The target was a nucleotide pyrophosphohydrolase from an unclassified Clostridium, or possibly one domain of it. The site lay across its helices and mixed hydrophobic, polar and charged side chains.

Target sequence: MLGDAIDKLAEYGDETYWRHYVKSSASDLVHLLSKTKEEKKSGKILESADRENFVELLADLIISADALSVSCGLDDSVSKEIKIRLKNI

Starting antibody Fv: VH: QVQLQQPGSELVRPGASVKLSCKASGYDILIWPMHWVKQRPGQGLEWIGNIDPETGKINYNEKFKRKATLTVDTSSNTAYMELSSLTSEDSAVYFCTVYHGIYWGQGTSVTVSS VL: DVVMTQTPLSLPVSLGDQASISCRSSQSLDDILGNAYLHWYLQKPGQSPKLLIYKVSYRASGVPDRFSGSGSGTDFTLKISRVEAEDLGVYFCSQSSFSPATFGGGTKLEIK

Predicted starting complex, target first:
């Protein structure tokens, strides 16, 4: 979770707002991943001409997903689940 | 392989209504809001409105609020726009489009003539 | 409504020239995370618009890298580094940051 800034974002928009933001960010990222594979043999993000755009889209997706979890009251449950999945790493 | 399929043309009389279709293929129409755009010959593009097929929420441009009615039929993967009380000013090409305009229908040319 | 002002209205070029098209919005397009939903399209006669650039600077798949977009706030630019014959047509900007979405008036890129 990204701290107090996410609580302010969750006040800025409701669950519907952040759901749409997540959908848009994910769609943009999927599009860019497909484009990268078409333009480079490796399909590797670090070798992509769009590397900086990947940074922005990944950040947007992480931020908006966290804001969505807060907006719908799932943030504690998501945090707990993350800890469970990472326990043996 | 996403495609938005629109009929090529519609000839209609003044005062009538026409219902334009936009059939999505290659994706589930529920993914993105469907937008409709008007273009008169030699003129720019005007946004008419959109419909969110998941929630049914519609946003209209105020200019078209009493002209256009947007619907979606998820079972047929098809969006519709009905234009009412047609006048010659409604003669235009009408496009459907999604996702920043990455996919566009080919447009339906509506001609309003007596 | 957000007014999109596009300049120039007509841009005559020779093949191989660099071209630059400006789009200005009547208010800032930036959202809470700093994204501006400013998009660029090319439309050829009898065709649908084709997306070139979305969200200011993101080049759509299949669009040559001679196309680039930049800007923030209210001022945005599309550049074509070396114009080719296939690039001729009418360019539009649009914003979808605010409802209603609005379009610029268009710029016709044509041969001198």
């Amino acid at each position: 979770m990204l701290g107090d800034a996410i609580d302010k974002l969750a006040e800025y928009g409701d669950e519907t707002y952040w759901r749409h933001y997540v959908k848009s960010s994910a769609s943009d990222l999927v599009h860019l991943l497909s484009k990268t594979k078409e333009e480079k043999k490796s399909g590797k993000i670090l070798e992509s001409a769009d590397r900086e755009n990947f940074v922005e889209l990944l950040a947007d997706l992480i931020i908006s997903a966290d804001a969505l979890s807060v907006s719908c009251g799932l943030d504690d449950s998501v945090s707990k689940e993350i800890k469970i999945r990472l326990k043996n790493i | 392989q996403v495609q938005l399929q629109q009929p090529g043309s519609e000839l209609v009389r003044p005062g009538a209504s026409v219902k334009l279709s936009c059939k999505a293929s290659g994706y589930d129409i529920l993914i993105w809001p469907m937008h409709w755009v008007k273009q008169r010959p030699g003129q720019g593009l005007e946004w008419i409105g959109n419909i969110d097929p998941e929630t049914g929420k519609i946003n209209y441009n105020e200019k078209f609020k009493r002209k256009a009615t947007l619907t979606v039929d998820t079972s047929s993967n098809t969006a519709y726009m009905e234009l009412s009380s047609l006048t010659s000013e409604d003669s235009a090409v009408y496009f459907c489009t999604v996702y920043h305009g990455i996919y566009w229908g080919q447009g339906t040319s509506v001609t309003v003539s007596s | 409504d957000v007014v999109m002002t596009q300049t120039p209205l007509s841009l005559p070029v020779s093949l191989g020239d660099q071209a630059s098209i400006s789009c200005r919005s009547s208010q800032s397009l930036d959202d809470i995370l700093g994204n501006a939903y400013l998009h660029w399209y090319l439309q050829k006669p009898g065709q649908s618009p084709k997306l070139l650039i979305y969200k200011v600077s993101y080049r759509a798949s299949g669009v040559p890298d001679r196309f680039s977009g930049s800007g923030s706030g209210t001022d945005f630019t599309l550049k074509i580094s070396r114009v080719e014959a296939e690039d001729l047509g009418v360019y539009f900007c649009s914003q979808s940051s605010f409802s209603p979405a609005t379009f610029g008036g268009g710029t016709k890129l044509e041969i001198k």

All structures and binding outcomes described here were predicted by computation, not measured. The prefixes H: and L: mark the binder's heavy and light chains, and unprefixed residues belong to the target. Numbering runs sequentially along each chain rather than by an antibody scheme. Each round modified the running best, and its changes were carried forward only where stated.

## Round 1

L:D31L + L:Y37I altered two CDR-L1 residues beside Tyr21. L:Asp31 had hydrogen-bonded to that tyrosine and rested against it, while L:Tyr37 only grazed it. The variant was predicted to underperform the starting design.

Neither new side chain held a steady contact. L:Asn35 also lost its hydrogen bonds to Tyr21 and Asp60, although new ones joined the L:Leu33 backbone to Tyr21 and L:Lys55 to Ser24. Aliphatic replacements probably could not sustain the polar network around Tyr21.

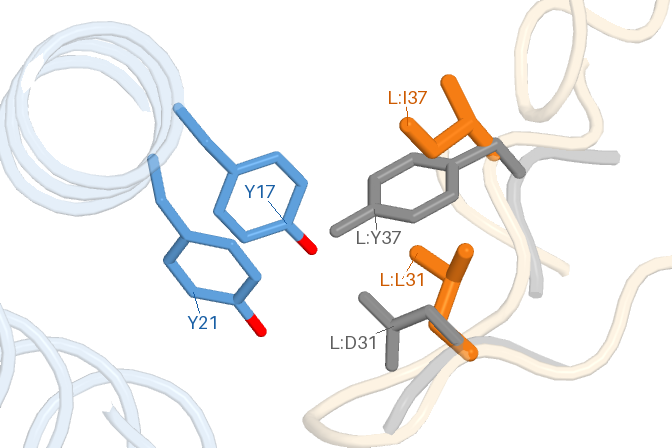
L:D31L + L:Y37I near Tyr17 and Tyr21, with old side chains gray, new ones orange and target residues blue. Throughout, dashed lines are the polar contacts of just the one model drawn; only those that persist from model to model count as bonds in the text.

## Round 2

H:T55E + L:K55Y + L:Y58S + L:R59Y fell mostly in CDR-L2. L:Lys55 had formed a salt bridge with Asp28, L:Tyr58 had met Asn53, Glu56 and Leu57, and the L:Arg59 backbone had bonded to Lys35. H:Thr55 had brushed Arg19. Against the running best, predicted binding was judged far worse.

No reliable pose emerged. Removing the charge that paired with Asp28 was a plausible cause, but the four changes could not be separated.

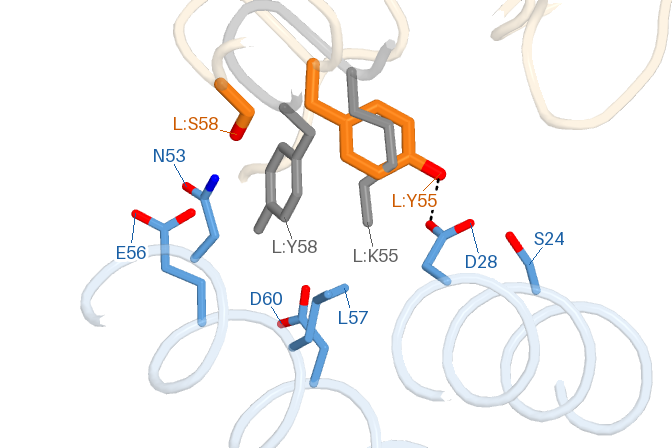
L:K55Y + L:Y58S with Asp28, Asn53, Glu56, Leu57 and Asp60.

## Round 3

L:D30L + L:I32P replaced L:Asp30, which had no steady target contact, and L:Ile32, which lay against Leu9 and Tyr12. The modelled interface was plausibly more stable, and the variant became the running best.

L:Pro32 covered the same two residues and L:Leu30 made no lasting contact, so the contacts did not explain the gain. An effect on the shape of CDR-L1 was possible.

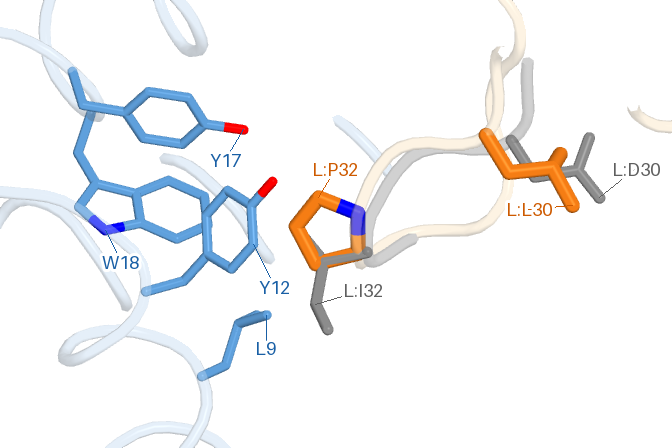
L:D30L + L:I32P near Leu9, Tyr12, Tyr17 and Trp18.

## Round 4

H:E54D + H:Y99H shortened two heavy-chain side chains. H:Glu54 in CDR-H2 had paired with Lys23. H:Tyr99 in CDR-H3 had lain along Ser27, Asp28 and His31, hydrogen-bonding to the first two. Predicted affinity stayed about where it was.

H:Asp54 kept the salt bridge. H:His99 lost the bonds to the target backbone but still touched Ser27 and bonded to Asp28, which may have been enough.

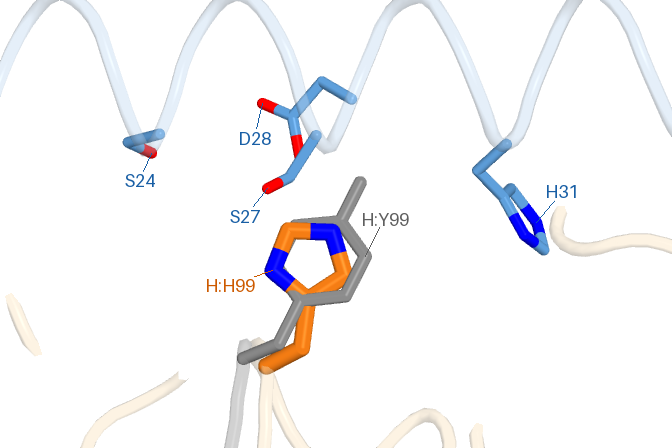
H:Y99H beside Ser24, Ser27, Asp28 and His31.

## Round 5

The changes were H:H100F + L:P32T + L:N35S + L:A60L. H:His100 had hydrogen-bonded to Asp28, and L:Asn35 to Tyr21 and Asp60. L:Pro32 had covered Leu9 and Tyr12, while L:Ala60 skimmed His31 and Lys35. Placed in the running best, the set shifted predicted binding very unfavorably.

The binder could not be placed with confidence. Phenylalanine cannot replace histidine's hydrogen bond and serine has less reach than asparagine, so two polar attachments may have weakened together.

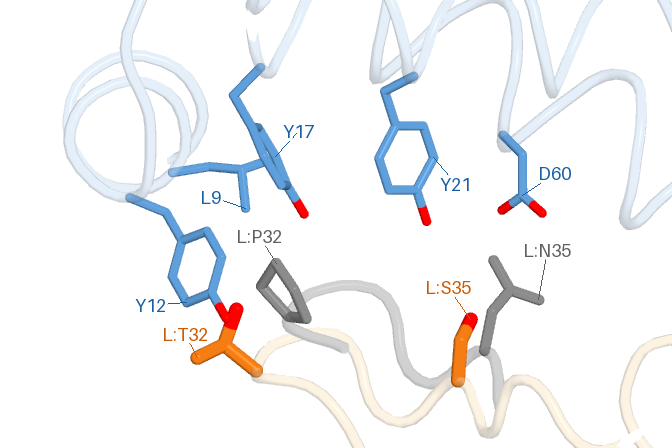
L:P32T + L:N35S, overlaid on the earlier design's pose, with Leu9, Tyr12, Tyr21 and Asp60.

## Round 6

H:I31D + L:P32E introduced two acids. H:Ile31 in CDR-H1 had made a backbone hydrogen bond to Lys23, and L:Pro32 had sat on Leu9 and Tyr12. This binder was predicted to underperform the running best by a wide margin.

Its position on the target was uncertain. A carboxylate is costly to bury against nonpolar side chains, making L:Glu32 a likely contributor, though H:Asp31 could have shared the blame.

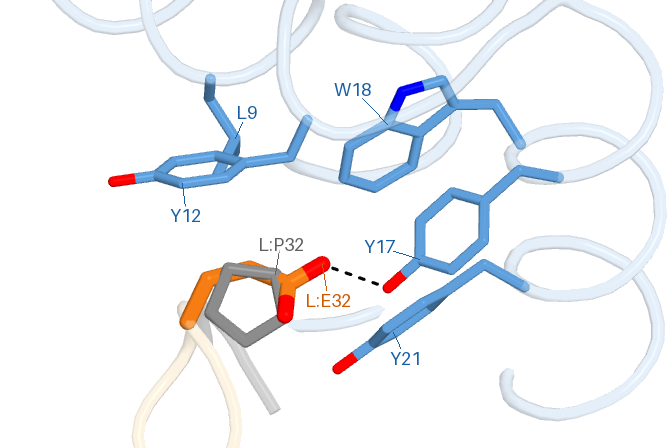
L:P32E among Leu9, Tyr12, Tyr17, Trp18 and Tyr21.

## Round 7

H:H100Y + L:L33M + L:Y37F + L:A60V spanned three loops. H:His100 had bonded to Asp28 and L:Tyr37, in this design, to Tyr21. L:Leu33 had nestled against Leu9, Tyr21 and Ile63, and L:Ala60 had skimmed His31 and Lys35. Computed binding was judged better, and all four changes were carried forward.

H:Tyr100 leaned on Asp28 and hydrogen-bonded to both it and Ser24. L:Met33 additionally reached Trp18 and Asp60, and L:Phe37 rested on Tyr21. L:Val60 stayed peripheral, while H:Tyr99 drew away from His31. Fuller packing with the Asp28 bond preserved may have explained the gain, but no single change could be credited.

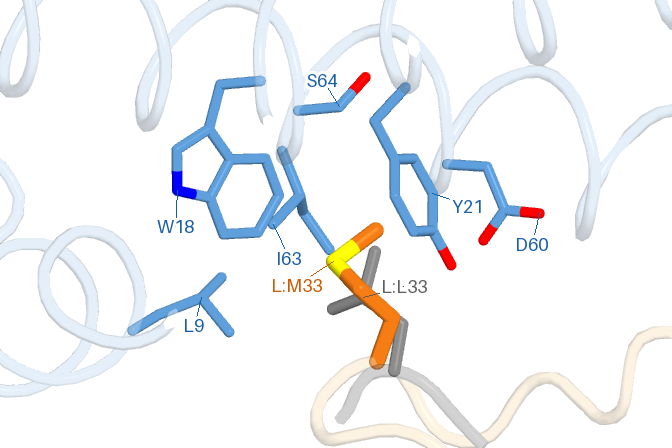
L:L33M with Leu9, Trp18, Tyr21, Asp60 and Ile63.

## Round 8

Next came H:I31L + H:Y100T + L:Y58T + L:S61D. H:Ile31 had grazed Lys23, H:Tyr100 had bonded to Ser24 and Asp28, and L:Tyr58 had met Asn53, Glu56 and Leu57. L:Ser61 had contacted His31 and Lys35 and hydrogen-bonded to Glu38. The interface was predicted to be far less stable.

Without a dependable pose, the reasons remained conjecture. H:Thr100 may have been too short to reach Asp28, and L:Asp61 may have been repelled by Glu38.

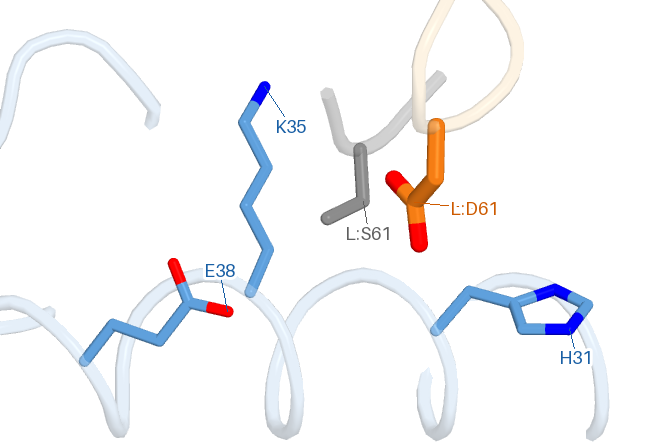
L:S61D next to His31, Lys35 and Glu38.

## Round 9

H:D52H + L:M33F introduced two rings. H:Asp52 in CDR-H2 had hydrogen-bonded to His20, and L:Met33 had fitted among Leu9, Trp18, Tyr21, Asp60 and Ile63. Predicted affinity fell sharply.

L:Phe33 kept those neighbors and added Ser64. H:His52 and H:Pro33 pressed against His20, but the hydrogen bond was gone, as were the links from H:Tyr100 to Ser24 and from L:Lys55 to Asp60. The added bulk may have displaced polar interactions worth more than the new packing.

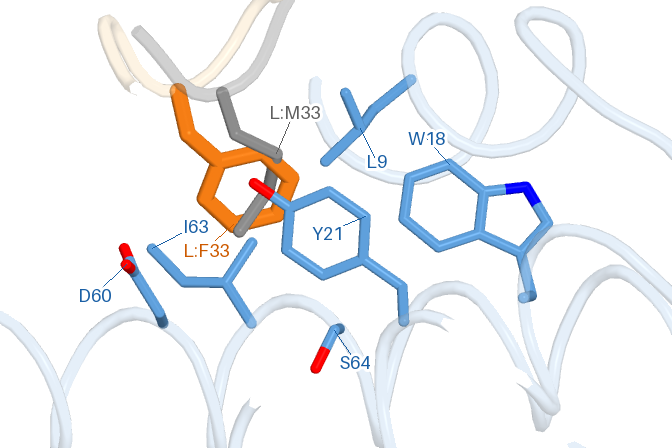
L:M33F among Leu9, Trp18, Tyr21, Asp60, Ile63 and Ser64.

## Round 10

H:P33D + L:P32I replaced two prolines. H:Pro33 had no steady contact, while L:Pro32 covered Leu9 and Tyr12. The pair left predicted binding about where it was.

H:Asp33 only brushed His20, and L:Ile32 took over the proline's contacts. Either nonpolar residue apparently suited that patch, which cast doubt on proline as the sole source of the round 3 gain.

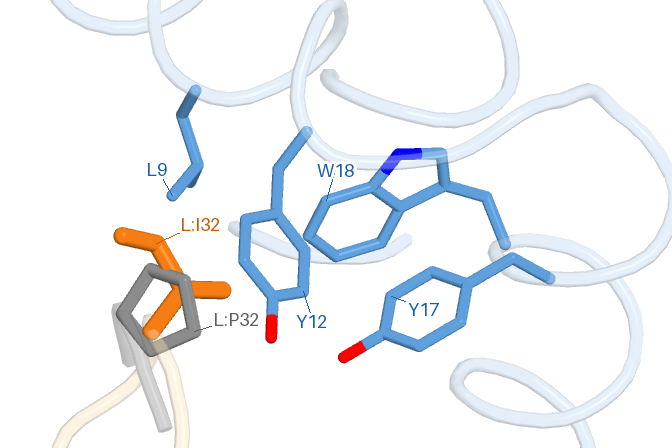
L:P32I near Leu9, Tyr12, Tyr17 and Trp18.

## Round 11

H:I102L + L:P100S changed both CDR3 loops. H:Ile102 had rested on His31, and L:Pro100 had no lasting contact. The variant was predicted to outbind the running best and took its place.

H:Leu102 still met His31 and L:Ser100 made no steady contact, but nearby L:Phe98 now settled against Tyr17 and His20. H:Tyr99 lost its packing against Asp28, and H:Tyr100 its bond to Ser24. Removing the proline may have let CDR-L3 reposition the phenylalanine, although that change was not tested alone.

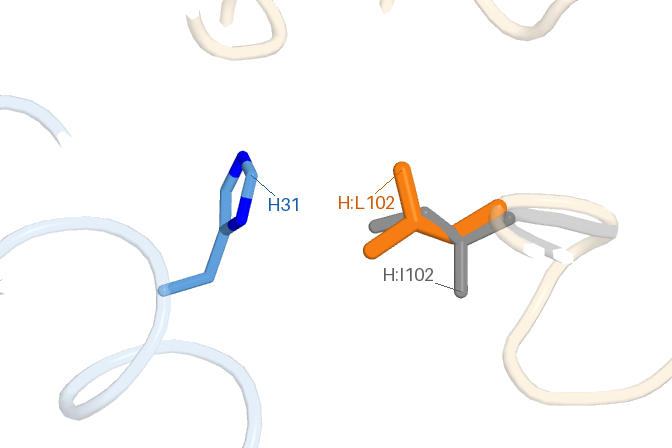
H:I102L beside His31.

## Round 12

L:F37P + L:R59F replaced the ring lying against Tyr21 and an arginine that had made a backbone hydrogen bond to Lys35 despite their like charges. Compared with the running best, modelled binding was judged worse.

L:Pro37 lost touch with the target, L:Phe59 met Ala49 instead of Lys35, and framework residue L:Tyr54 left His31. Any relief of charge repulsion was apparently outweighed. As in round 1, losing the aromatic ring beside Tyr21 was a plausible cost.

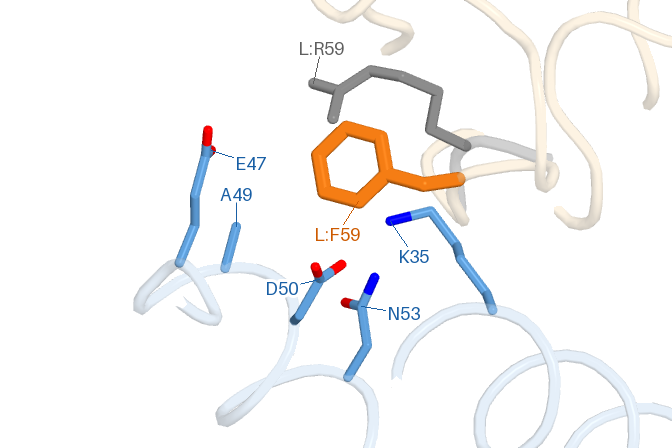
L:R59F with Lys35, Glu47, Ala49, Asp50 and Asn53.

## Round 13

L:Y58V + L:S61A removed two hydroxyls from CDR-L2. L:Tyr58 had lain on Asn53 and Leu57 and bonded to Glu56. L:Ser61 had touched Lys35 and made a backbone hydrogen bond to His31. The modelled interface was plausibly as stable as before.

L:Ala61 kept both contacts, while L:Val58 only skimmed Leu32 and Asn53. L:Tyr54 gained a hydrogen bond to His31, H:Leu102 left that residue, and L:Lys55 parted from Asp60. The L:Tyr58 contacts therefore seemed dispensable in this setting.

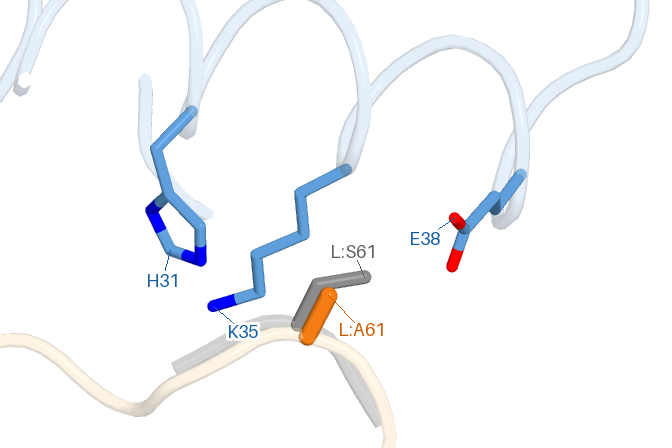
L:S61A next to His31, Lys35 and Glu38.

## Round 14

The changes were L:K55N + L:V60H + L:S61W + L:F98Q. L:Lys55 had bridged Asp28 and Asp60, L:Val60 had grazed His31, L:Ser61 had met His31 and Lys35, and L:Phe98 had covered Tyr17 and His20. Predicted affinity fell steeply.

Hydrogen bonds formed from L:Asn55 to Asp28, L:His60 to His31, and L:Gln98 to His20 and the Tyr17 backbone, while L:Trp61 lay against Lys35 and Glu38. These probably could not repay the loss of the salt bridges and of the CDR-L2 backbone bonds to His31 and Lys35.

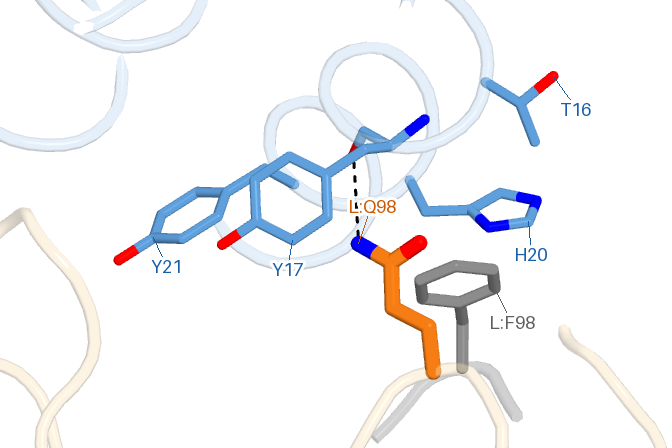
L:F98Q with Thr16, Tyr17, His20 and Tyr21.

## Round 15

H:Y100F + L:F98I altered the tyrosine bonded to Asp28 and the phenylalanine covering Tyr17 and His20. Together they shifted predicted binding unfavorably.

L:Ile98 retained both neighbors, whereas H:Phe100 scarcely reached Ser24 and Asp28. The missing hydroxyl, a good donor to a carboxylate, was the likelier cause, though a poorer fit by isoleucine could not be excluded.

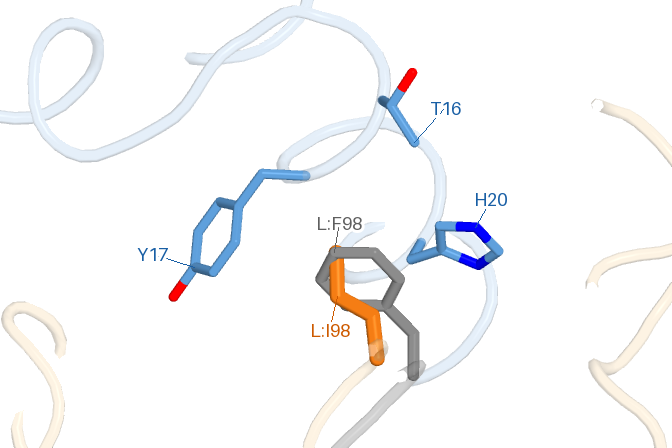
L:F98I beside Thr16, Tyr17 and His20.

## Round 16

L:M33L + L:R59Q replaced the methionine among Leu9, Trp18, Tyr21, Asp60 and Ile63, and the arginine whose backbone bonded to Lys35. This binder was predicted to roughly match the running best, which was retained.

L:Leu33 reached the same residues, suggesting that methionine was not essential. L:Gln59 only brushed Lys35, and H:Leu102 lost His31. Reduced repulsion from Lys35 may have offset those losses.

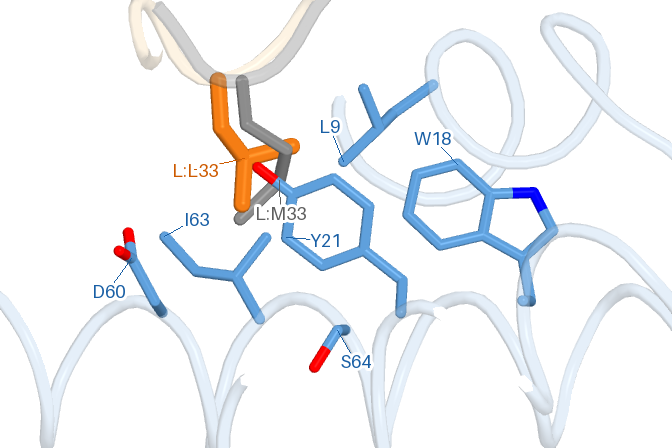
L:M33L among Leu9, Trp18, Tyr21, Asp60 and Ile63.

## The resulting design

The overall best came from round 11 and was predicted to bind far better than the start, with a confidently modelled interface. It carried H:H100Y + H:I102L + L:D30L + L:I32P + L:L33M + L:Y37F + L:A60V + L:P100S.

Final sequence: VH: QVQLQQPGSELVRPGASVKLSCKASGYDILIWPMHWVKQRPGQGLEWIGNIDPETGKINYNEKFKRKATLTVDTSSNTAYMELSSLTSEDSAVYFCTVYYGLYWGQGTSVTVSS VL: DVVMTQTPLSLPVSLGDQASISCRSSQSLLDPMGNAFLHWYLQKPGQSPKLLIYKVSYRVSGVPDRFSGSGSGTDFTLKISRVEAEDLGVYFCSQSSFSSATFGGGTKLEIK

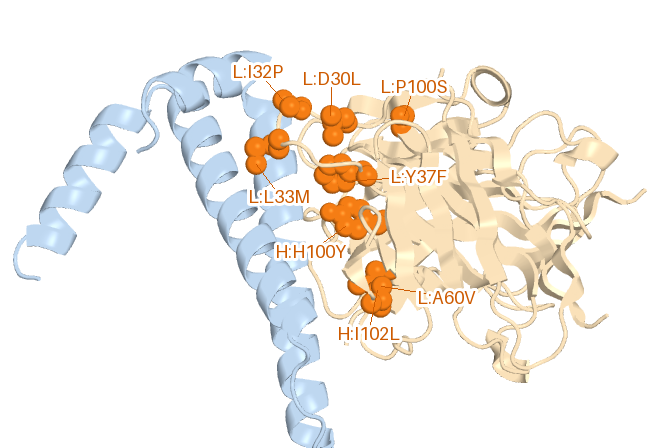
The whole final complex, with the target pale blue, the binder pale orange and side chains that differ from the start as orange spheres.

## What the predictions favored

Because changes always came in groups, the preferences at single positions were inferences. Around Asp28, the predictions favored positive charge and hydrogen-bond donors: lysine at L:55, tyrosine or histidine at H:99, and tyrosine over phenylalanine or threonine at H:100. Around Tyr21, they favored an aromatic ring at L:37 alongside the polar L:Asp31 and L:Asn35.

The hydrophobic surface around Leu9 suited proline or isoleucine at L:32 and methionine or leucine at L:33. His20 was best served by H:Asp52 and L:Phe98, and Lys23 by either acid at H:54. A small, neutral residue suited L:61, while L:58 tolerated valine and L:59 glutamine.

The variants predicted to bind worse suggested avoiding acids at L:32 or L:61, bulky rings at L:33 or L:61, and loss of the lysine at L:55. Added packing did not appear to compensate when several salt bridges or hydrogen bonds were given up for it.